The binder covers a mostly helical surface on a DUF86 domain-containing protein, where aromatic and aliphatic side chains lie alongside charged residues and neighbouring loops.

Target sequence: MDKPSDKQRILHILKAIHLIEDFVLNIDEPEFIEDIKLQSAIQYQFLVIGEATKYIDDAILKKYNYPWHIPKSFRNFIIHEYHGVKMERIYYASKDLEKLKTQIQLILKNEFNS

Starting minibinder, 89 residues: NLKKKYKNLTPKEADDALKDLIEMLLSGEEDEEEVKEAIDQVIDAVGIKDEYKEKMKEIVEEGMKEYKYFSMAHDLHETIKEAEKALKQ

Structure prediction before any mutation:
């Protein structure tokens, strides 16, 4: 299989969001800060979201009133600031995906009727 | 630059400035209060109706209080777009 389609990219983002939600369910900030495996798993899912969003056709994204530059920046946020990455920021970001999830679900429904 | 003075912004210029400032919050740029002051200055400087500025200030206060920066970014972007439409009517 060659490159993912835009529908596949949308599904990858939705799955990554669900995984993040599951991973941090009933996890408080102190627990997250002490769990390097969880931190790594969450960071990977943010990278999946960022990579997939970067390659979705902007003609689709422009139809939705959302600041798409935010998820497009996740790779840079995670990777370029090694010593500047604060795990508490990742924890709060993990709890703040509902607006993005809503937009992704709308795109799937409206643009890619299944 | 957090100490940049913002004056007489169009809705698009304000939207772009807010995008950059929220990215600073997400990257862990350290002084959240300085970033908030810059965001407030952008809101004060944008040429939109005061009711939208008041709404944006509430969005910022709520978002900063709970570290909900993604939701804050979305709600500010949405509000600026609404305010822009109101200017053209």
């Amino acid at each position: 299989m060659d490159k993912p389609s835009d529908k596949q990219r949308i599904l990858h983002i939705l799955k990554a969001i669900h995984l993040i939600e599951d991973f941090v369910l009933n996890i408080d900030e102190p627990e997250f800060i002490e769990d390097i495996k969880l931190q790594s798993a969450i960071q990977y899912q943010f990278l999946v979201i960022g990579e997939a969003t970067k390659y979705i056709d902007d003609a689709i994204l422009k139809k939705y009133n959302y600041p798409w530059h935010i998820p497009k920046s996740f790779r840079n946020f995670i990777i370029h600031e090694y010593h500047g990455v604060k795990m508490e920021r990742i924890y709060y970001a993990s709890k703040d995906l509902e607006k993005l999830k809503t937009q992704i679900q709308l795109i799937l429904k409206n643009e890619f009727n299944s | 630059n957090l100490k940049k003075k913002y004056k007489n912004l169009t809705p698009k210029e304000a939207d772009d400035a807010l995008k950059d400032l929220i990215e600073m919050l997400l990257s862990g740029e350290e002084d959240e209060e300085e970033v908030k002051e810059a965001i407030d200055q952008v809101i004060d400087a944008v040429g939109i109706k005061d009711e939208y500025k008041e709404k944006m200030k509430e969005i910022v206060e709520e978002g900063m209080k709970e570290y909900k920066y993604f939701s804050m970014a979305h709600d500010l972007h949405e509000t600026i777009k609404e305010a822009e439409k109101a200017l053209k009517q």

All structures and effects on binding here are a prediction model's presumably reasonable guesses, not measurements.

At the start, helix 4 of the binder sets F70 among the target's hydrophobic residues, hydrogen bonds to target D96, and pairs D75 with target K99. Its H74 and H77 rest on target Y66 and P67. Helix 1 lies against target H69, I70 and F77, while E32 in helix 2 forms a salt bridge with target R89. Each variant is built from the best design so far, the parent sequence, and compared with it.

Modelling H74Q suggests poorer binding to the target. In helix 4, glutamine touches the same target residues as histidine, Y66, P67 and K99, and binder A73 gains contact with target I70. The contacts do not explain the loss, though a flat ring may fit this spot better than a flexible amide.

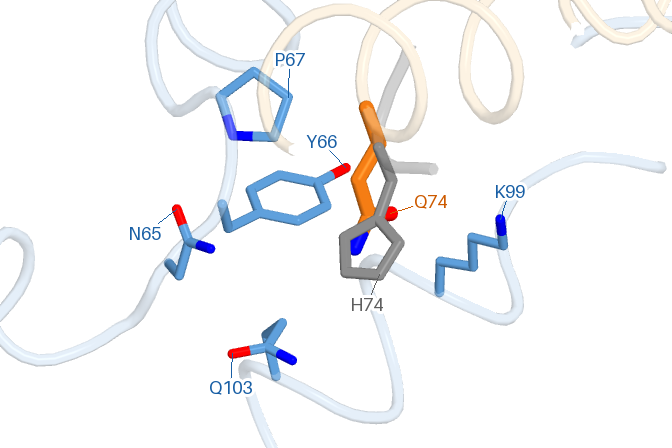
H74Q, with the old side chain in gray, the new one in orange, and target residues including Y66, P67 and K99 in blue. In every panel, a dashed line is a polar contact in that particular model; the text follows the consensus of the predictions, so the two can differ.

With K19F, predicted binding holds steady. Lysine at this helix 1 position leans on target H69, and phenylalanine reaches target I70 as well. The extra hydrophobic contact brings no evident benefit, and the swap is not kept.

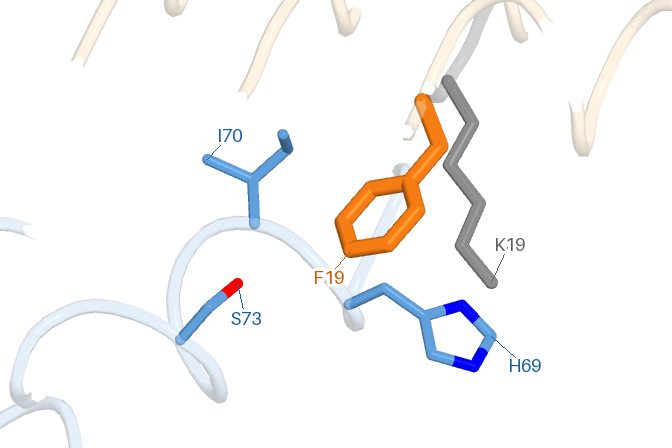
K19F beside target H69, I70 and S73.

F70L appears to improve predicted binding. Phenylalanine in helix 4 contacts target F46, I70, F74, A93, D96 and L97. Leucine retains only F74, A93 and D96, along with the backbone hydrogen bond to D96. A smaller hydrophobic side chain may settle here more comfortably despite touching less. This variant becomes the parent sequence.

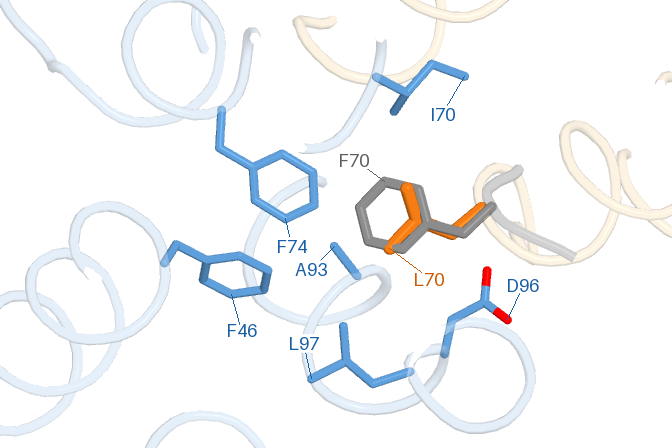
F70L among target F46, I70, F74, A93, D96 and L97.

With Y69E included, the binder is expected to fall far short of the parent sequence. Tyrosine, at the start of helix 4, lies against target R89 and makes a backbone hydrogen bond to target D96. The glutamate variant cannot be placed reliably on the target. Losing the ring and bringing a negative charge near D96 are both plausible causes. Tyrosine stays.

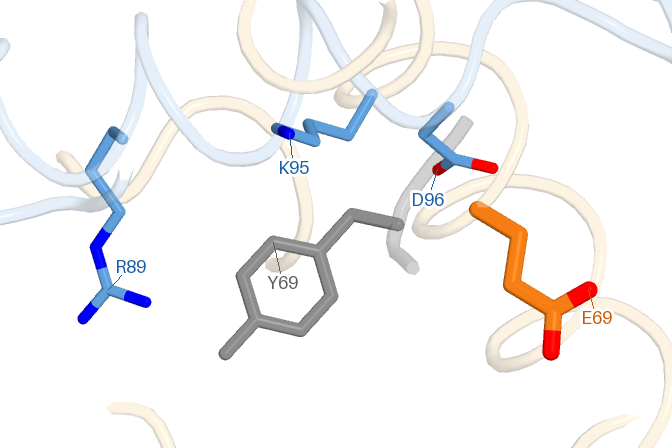
Y69E, superimposed on the parent's pose, near target R89, K95 and D96.

The modelled interface with L70G is likely far worse than that of the parent sequence. Glycine preserves the backbone hydrogen bond to target D96 but gives up leucine's packing against target F74, A93 and D96. Elsewhere, binder L26 trades target F77 for I70, while binder S71 and A73 pick up target K99 and I70, respectively. These presumably cannot offset an unfilled hydrophobic site and a floppier helix, so leucine remains.

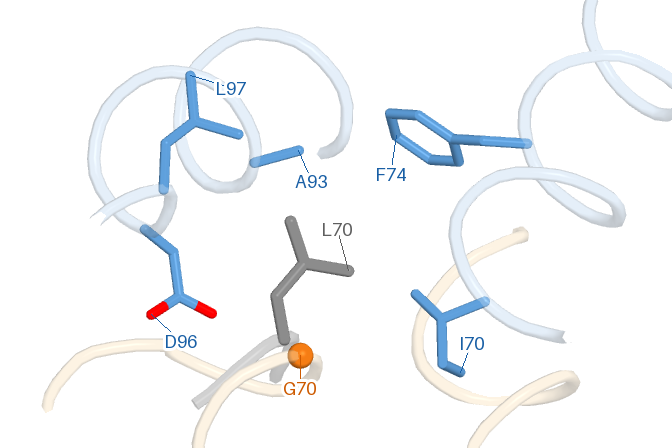
L70G with target F74, A93 and D96 nearby.

Modelling Y67I suggests better binding. This residue sits in the binder loop before helix 4, and both side chains rest on target Y92. The contacts leave the gain unexplained, but an aromatic ring is apparently unnecessary for meeting Y92. The swap joins F70L in the parent sequence.

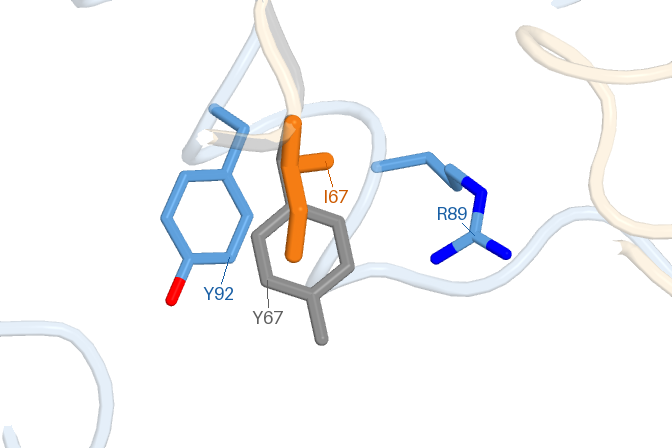
Y67I beside target Y92 and R89.

With I67P, L70H, A73L and D75I together, predicted binding drops sharply. No dependable bound arrangement emerges, so only the old contacts offer clues. Proline constrains the loop that meets target Y92, histidine brings polarity toward target F74 and A93, and leucine adds bulk where alanine grazes target P67 and I70. Isoleucine cannot keep the salt bridge to target K99. Any of these could contribute, and none is kept.

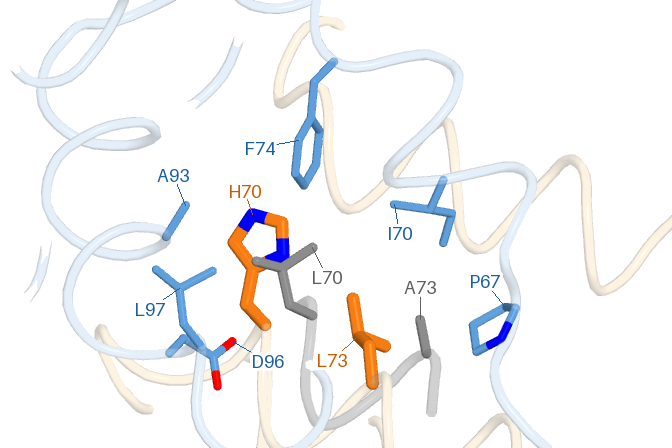
L70H and A73L, overlaid on the parent's pose, near target P67, I70, F74 and A93.

The combination of E23S, L26Y, E29H and K81E appears to impair modelled binding severely. In helix 1, tyrosine presses on target F77 and A93, where leucine only brushes I70, F77 and R89, and serine loses a faint contact with target S73. Loop residue 29 loses its light touch on target G84, while residue 81 in helix 4 still skims target N65. Binder Y69 also stops packing against target R89. Crowding by the new tyrosine is possible, but no swap is isolated, and the set is dropped.

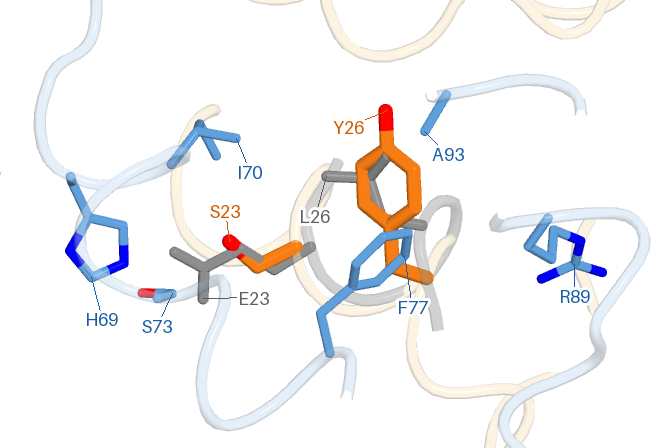
L26Y and E23S with target H69, I70, S73, F77, R89 and A93.

Carrying L25F, L26I, K68Q and A73L, the binder is predicted to underperform the parent sequence by a wide margin. In the parent, L25 makes a backbone hydrogen bond to target R89, loop residue K68 rests on target D96, and L26 and A73 lightly touch target I70. The variant has no trustworthy placement. Added bulk at 25 or 73 may disturb the fit, though the cause is unresolved. The parent sequence stands.

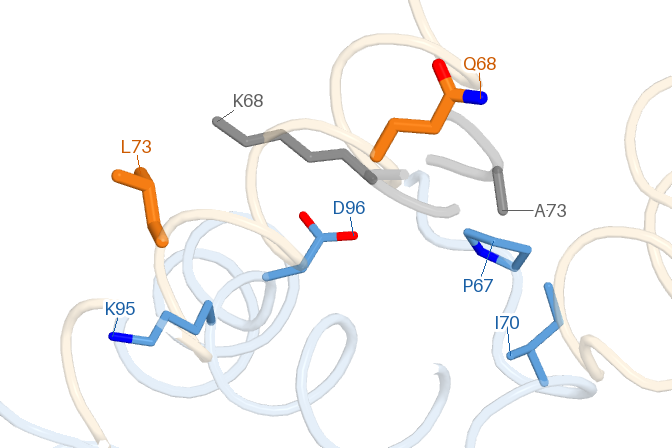
A73L and K68Q, laid over the parent's pose, near target P67, I70, K95 and D96.

The computed interface with S27K is likely on a par with that of the parent sequence. Serine, at the end of helix 1, grazes target F77 and the G84 to K86 loop. Lysine lies more firmly against F77, while binder I22 loses contact with target I70. The changes may offset each other, and serine is retained.

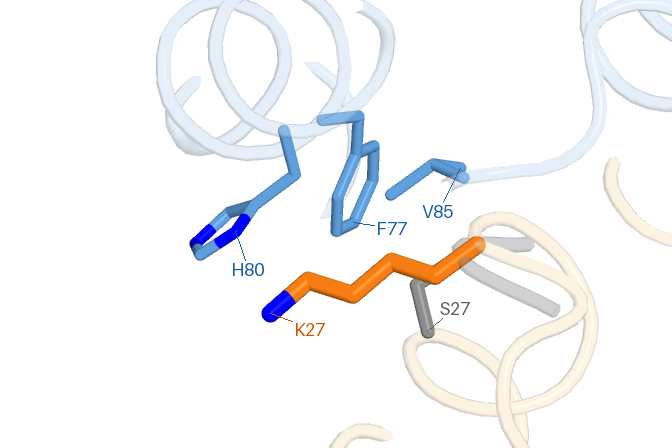
S27K near target F77, H80 and V85.

Modelling L70F suggests poorer binding. Restoring phenylalanine recovers the contacts with target F46, I70 and L97, but binder I22 comes away from target I70. The ring may be large enough to disturb neighbouring packing. Leucine is thus preferred with either tyrosine or isoleucine at binder position 67, and it stays.

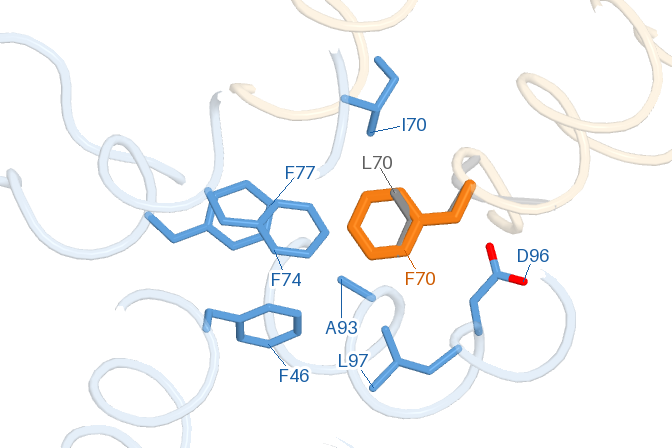
L70F among target residues including F46, I70, F74 and L97.

With K85E, binding is about unchanged in the model. Neither side chain at this helix 4 position makes lasting contact with the target, which probably explains why reversing the charge matters so little. The swap is not carried forward.

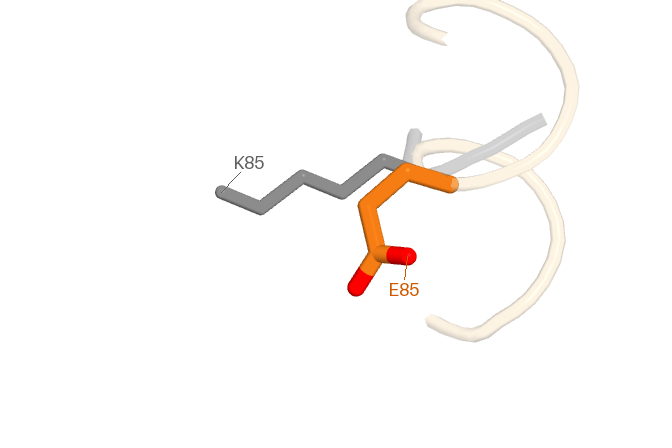
K85E, with no target residue close enough to be drawn.

I67K appears to have little effect on predicted binding. Lysine rests on target Y92 as isoleucine does, presumably through the hydrocarbon part of its side chain, and binder Y69 also gains contact with Y92. This loop position seems to tolerate a positive charge, but the parent sequence keeps isoleucine.

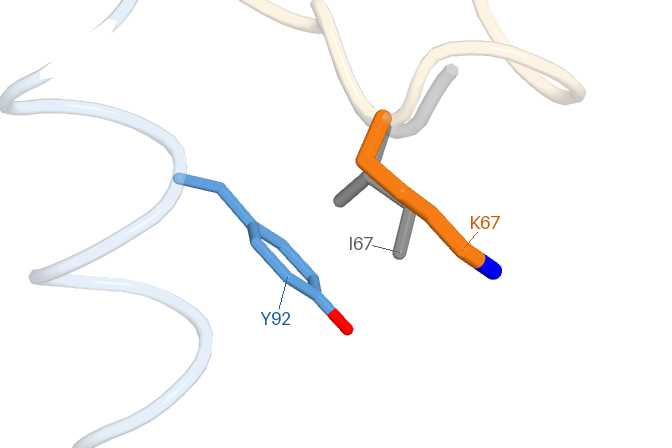
I67K beside target Y92.

With K19L, E23R, L25F and D75G included, the binder is expected to trail the parent sequence badly. The original helix 1 residues meet target H69, skim I70 and S73, and make a backbone hydrogen bond to R89, while D75 pairs with target K99. The model finds no convincing way to seat the variant. Glycine removes that charge pair and may loosen helix 4, but its share cannot be separated from the others. All four swaps are discarded.

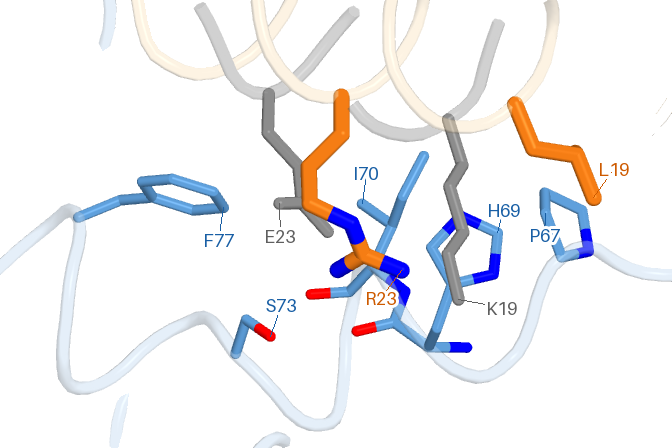
K19L and E23R, superimposed on the parent's pose, near target H69, I70 and S73.

The predicted interface with H74R is likely much poorer than that of the parent sequence. Histidine here hydrogen bonds to the backbone of target N65 and nestles against target Y66 and K99. Arginine holds no steady contact, and the binder shifts on the target. Its length, or its positive charge near K99, may be responsible. Histidine stays, having fared better than both glutamine and arginine.

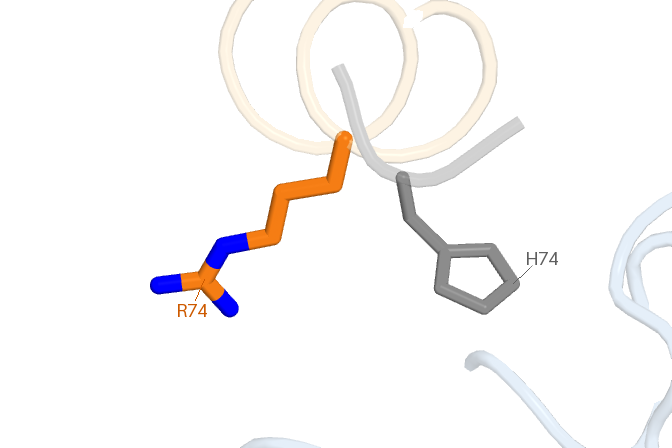
H74R, with the old binder laid onto the new pose and no target residue close enough to be drawn.

With P11F, K19F, S71K and H74R, computed binding falls steeply, and the binder's placement is too uncertain to read new contacts. In the parent, P11 in helix 1 has no steady target partner, and K19 touches target H69. S71K removes a hydroxyl that hydrogen bonds to target D96, and H74R removes the ring beside target Y66. Alone, K19F is about neutral in an earlier parent and H74R is very costly, so H74R could be enough to explain the result. Nothing is kept.

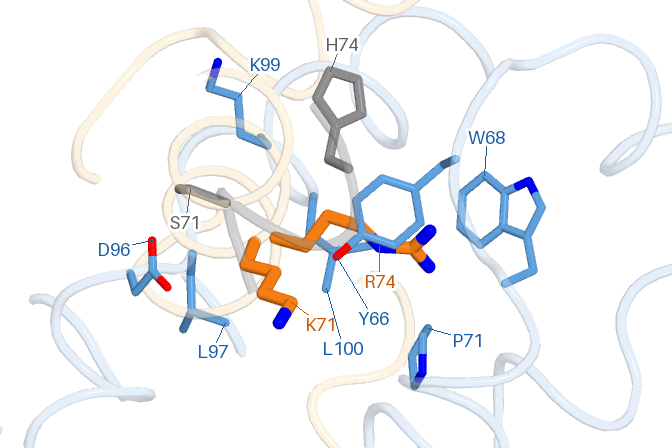
H74R and S71K, overlaid on the parent's pose, near target Y66, D96 and K99.

L26E appears to weaken predicted binding greatly. Leucine in helix 1 makes only glancing contact with target I70, F77 and R89. Glutamate lies against F77 but brings its negative charge close to target D96. Repulsion, and the cost of placing a charge on a hydrophobic surface, probably outweigh a new backbone hydrogen bond from binder G28 to target K86. Leucine is retained.

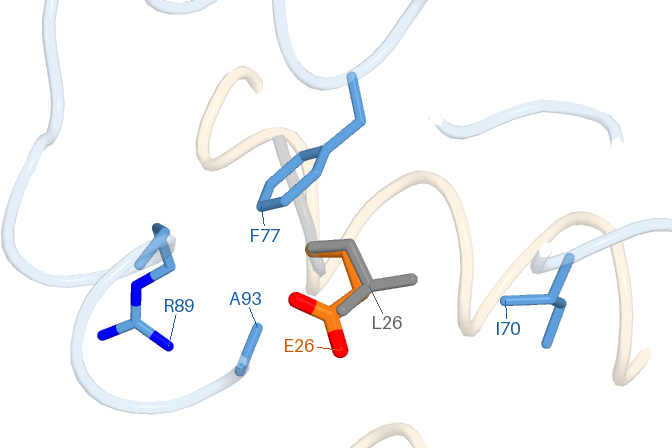
L26E with target I70, F77, R89 and A93.

Carrying E23Y, the binder is expected to track the parent sequence closely. Glutamate in helix 1 just reaches target H69, I70 and S73. Tyrosine packs against target S73 and F77 and hydrogen bonds to the F77 backbone, and binder S27 also gains contact with F77. The added contacts do not account for the flat result, and the swap is left out.

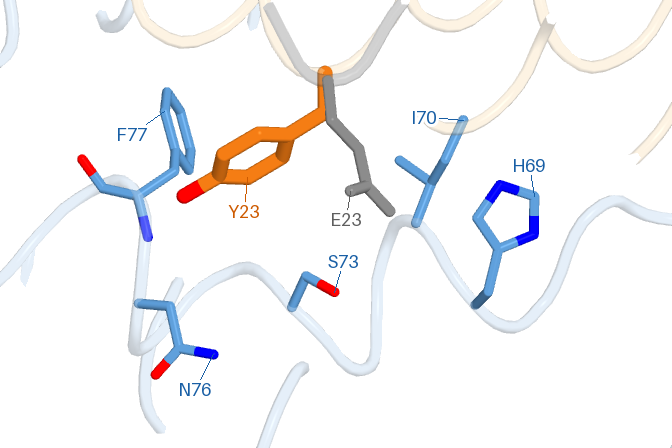
E23Y beside target H69, I70, S73, N76 and F77.

Modelling K19E, E32D, I67Y and Y69F together suggests better binding. Binder residue 19 moves its contact from target H69 to P67, and the shorter aspartate at 32 keeps the salt bridge to target R89. Residue 67 returns to tyrosine, still against target Y92. Phenylalanine at 69 preserves both the packing on R89 and the backbone hydrogen bond to target D96, so those contacts need no hydroxyl. No single swap can be credited, and I67Y even reverses an earlier gain. All four are carried forward.

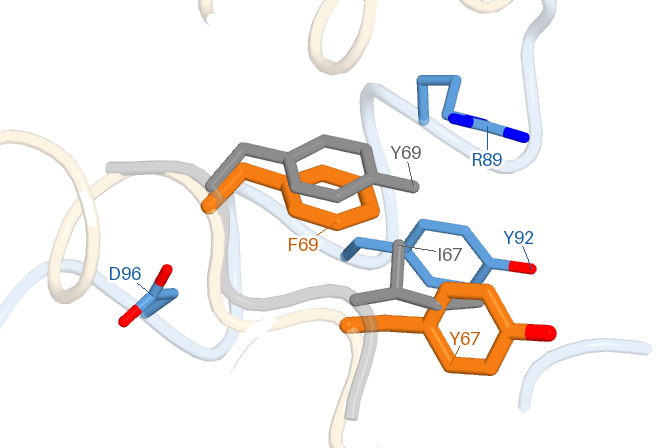
Y69F and I67Y beside target R89, Y92 and D96.

This variant is the best design overall, with a confidently modelled interface and far better predicted binding than the start. Its net changes are K19E, E32D, Y69F and F70L.

Final sequence: NLKKKYKNLTPKEADDALEDLIEMLLSGEEDDEEVKEAIDQVIDAVGIKDEYKEKMKEIVEEGMKEYKFLSMAHDLHETIKEAEKALKQ

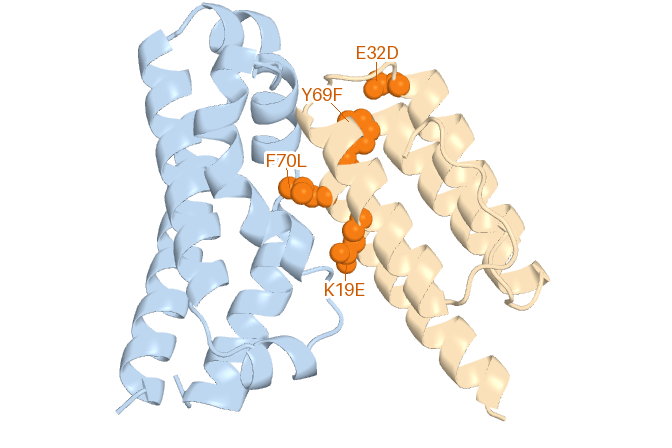
The whole final complex, with the target in pale blue, the binder in pale orange, and side chains that differ from the start as orange spheres.

The predictions favor a binder that anchors the start of helix 4 on target D96, through backbone hydrogen bonds from positions 69 to 71 and the serine hydroxyl at 71. Binder position 70 does best with a medium hydrophobic side chain against target F74 and A93: leucine beats phenylalanine, and glycine is far worse. Position 69 suits an aromatic ring against target R89, and position 74 suits histidine beside target N65, Y66 and K99. The best design also keeps binder H77 against the target's N65 to P67 loop and acidic residues at 32 and 75 opposite target R89 and K99, although no variant tests the loss of these contacts alone.

On helix 1, the predictions favor keeping leucine at 26, light as its contacts can look. Binder positions 19, 23, 27, 67 and 85 allow more freedom, and extra contact at the first three brings no predicted gain. The changes to avoid are glutamate at 26 or 69, both near target D96, glycine at 70, and arginine or glutamine at 74. Larger residues at 25 and 73 and replacements of D75 warrant caution, though they appear only in combinations. Across this surface, the predictions seem to reward a side chain of suitable size and charge more than one that simply touches more of the target.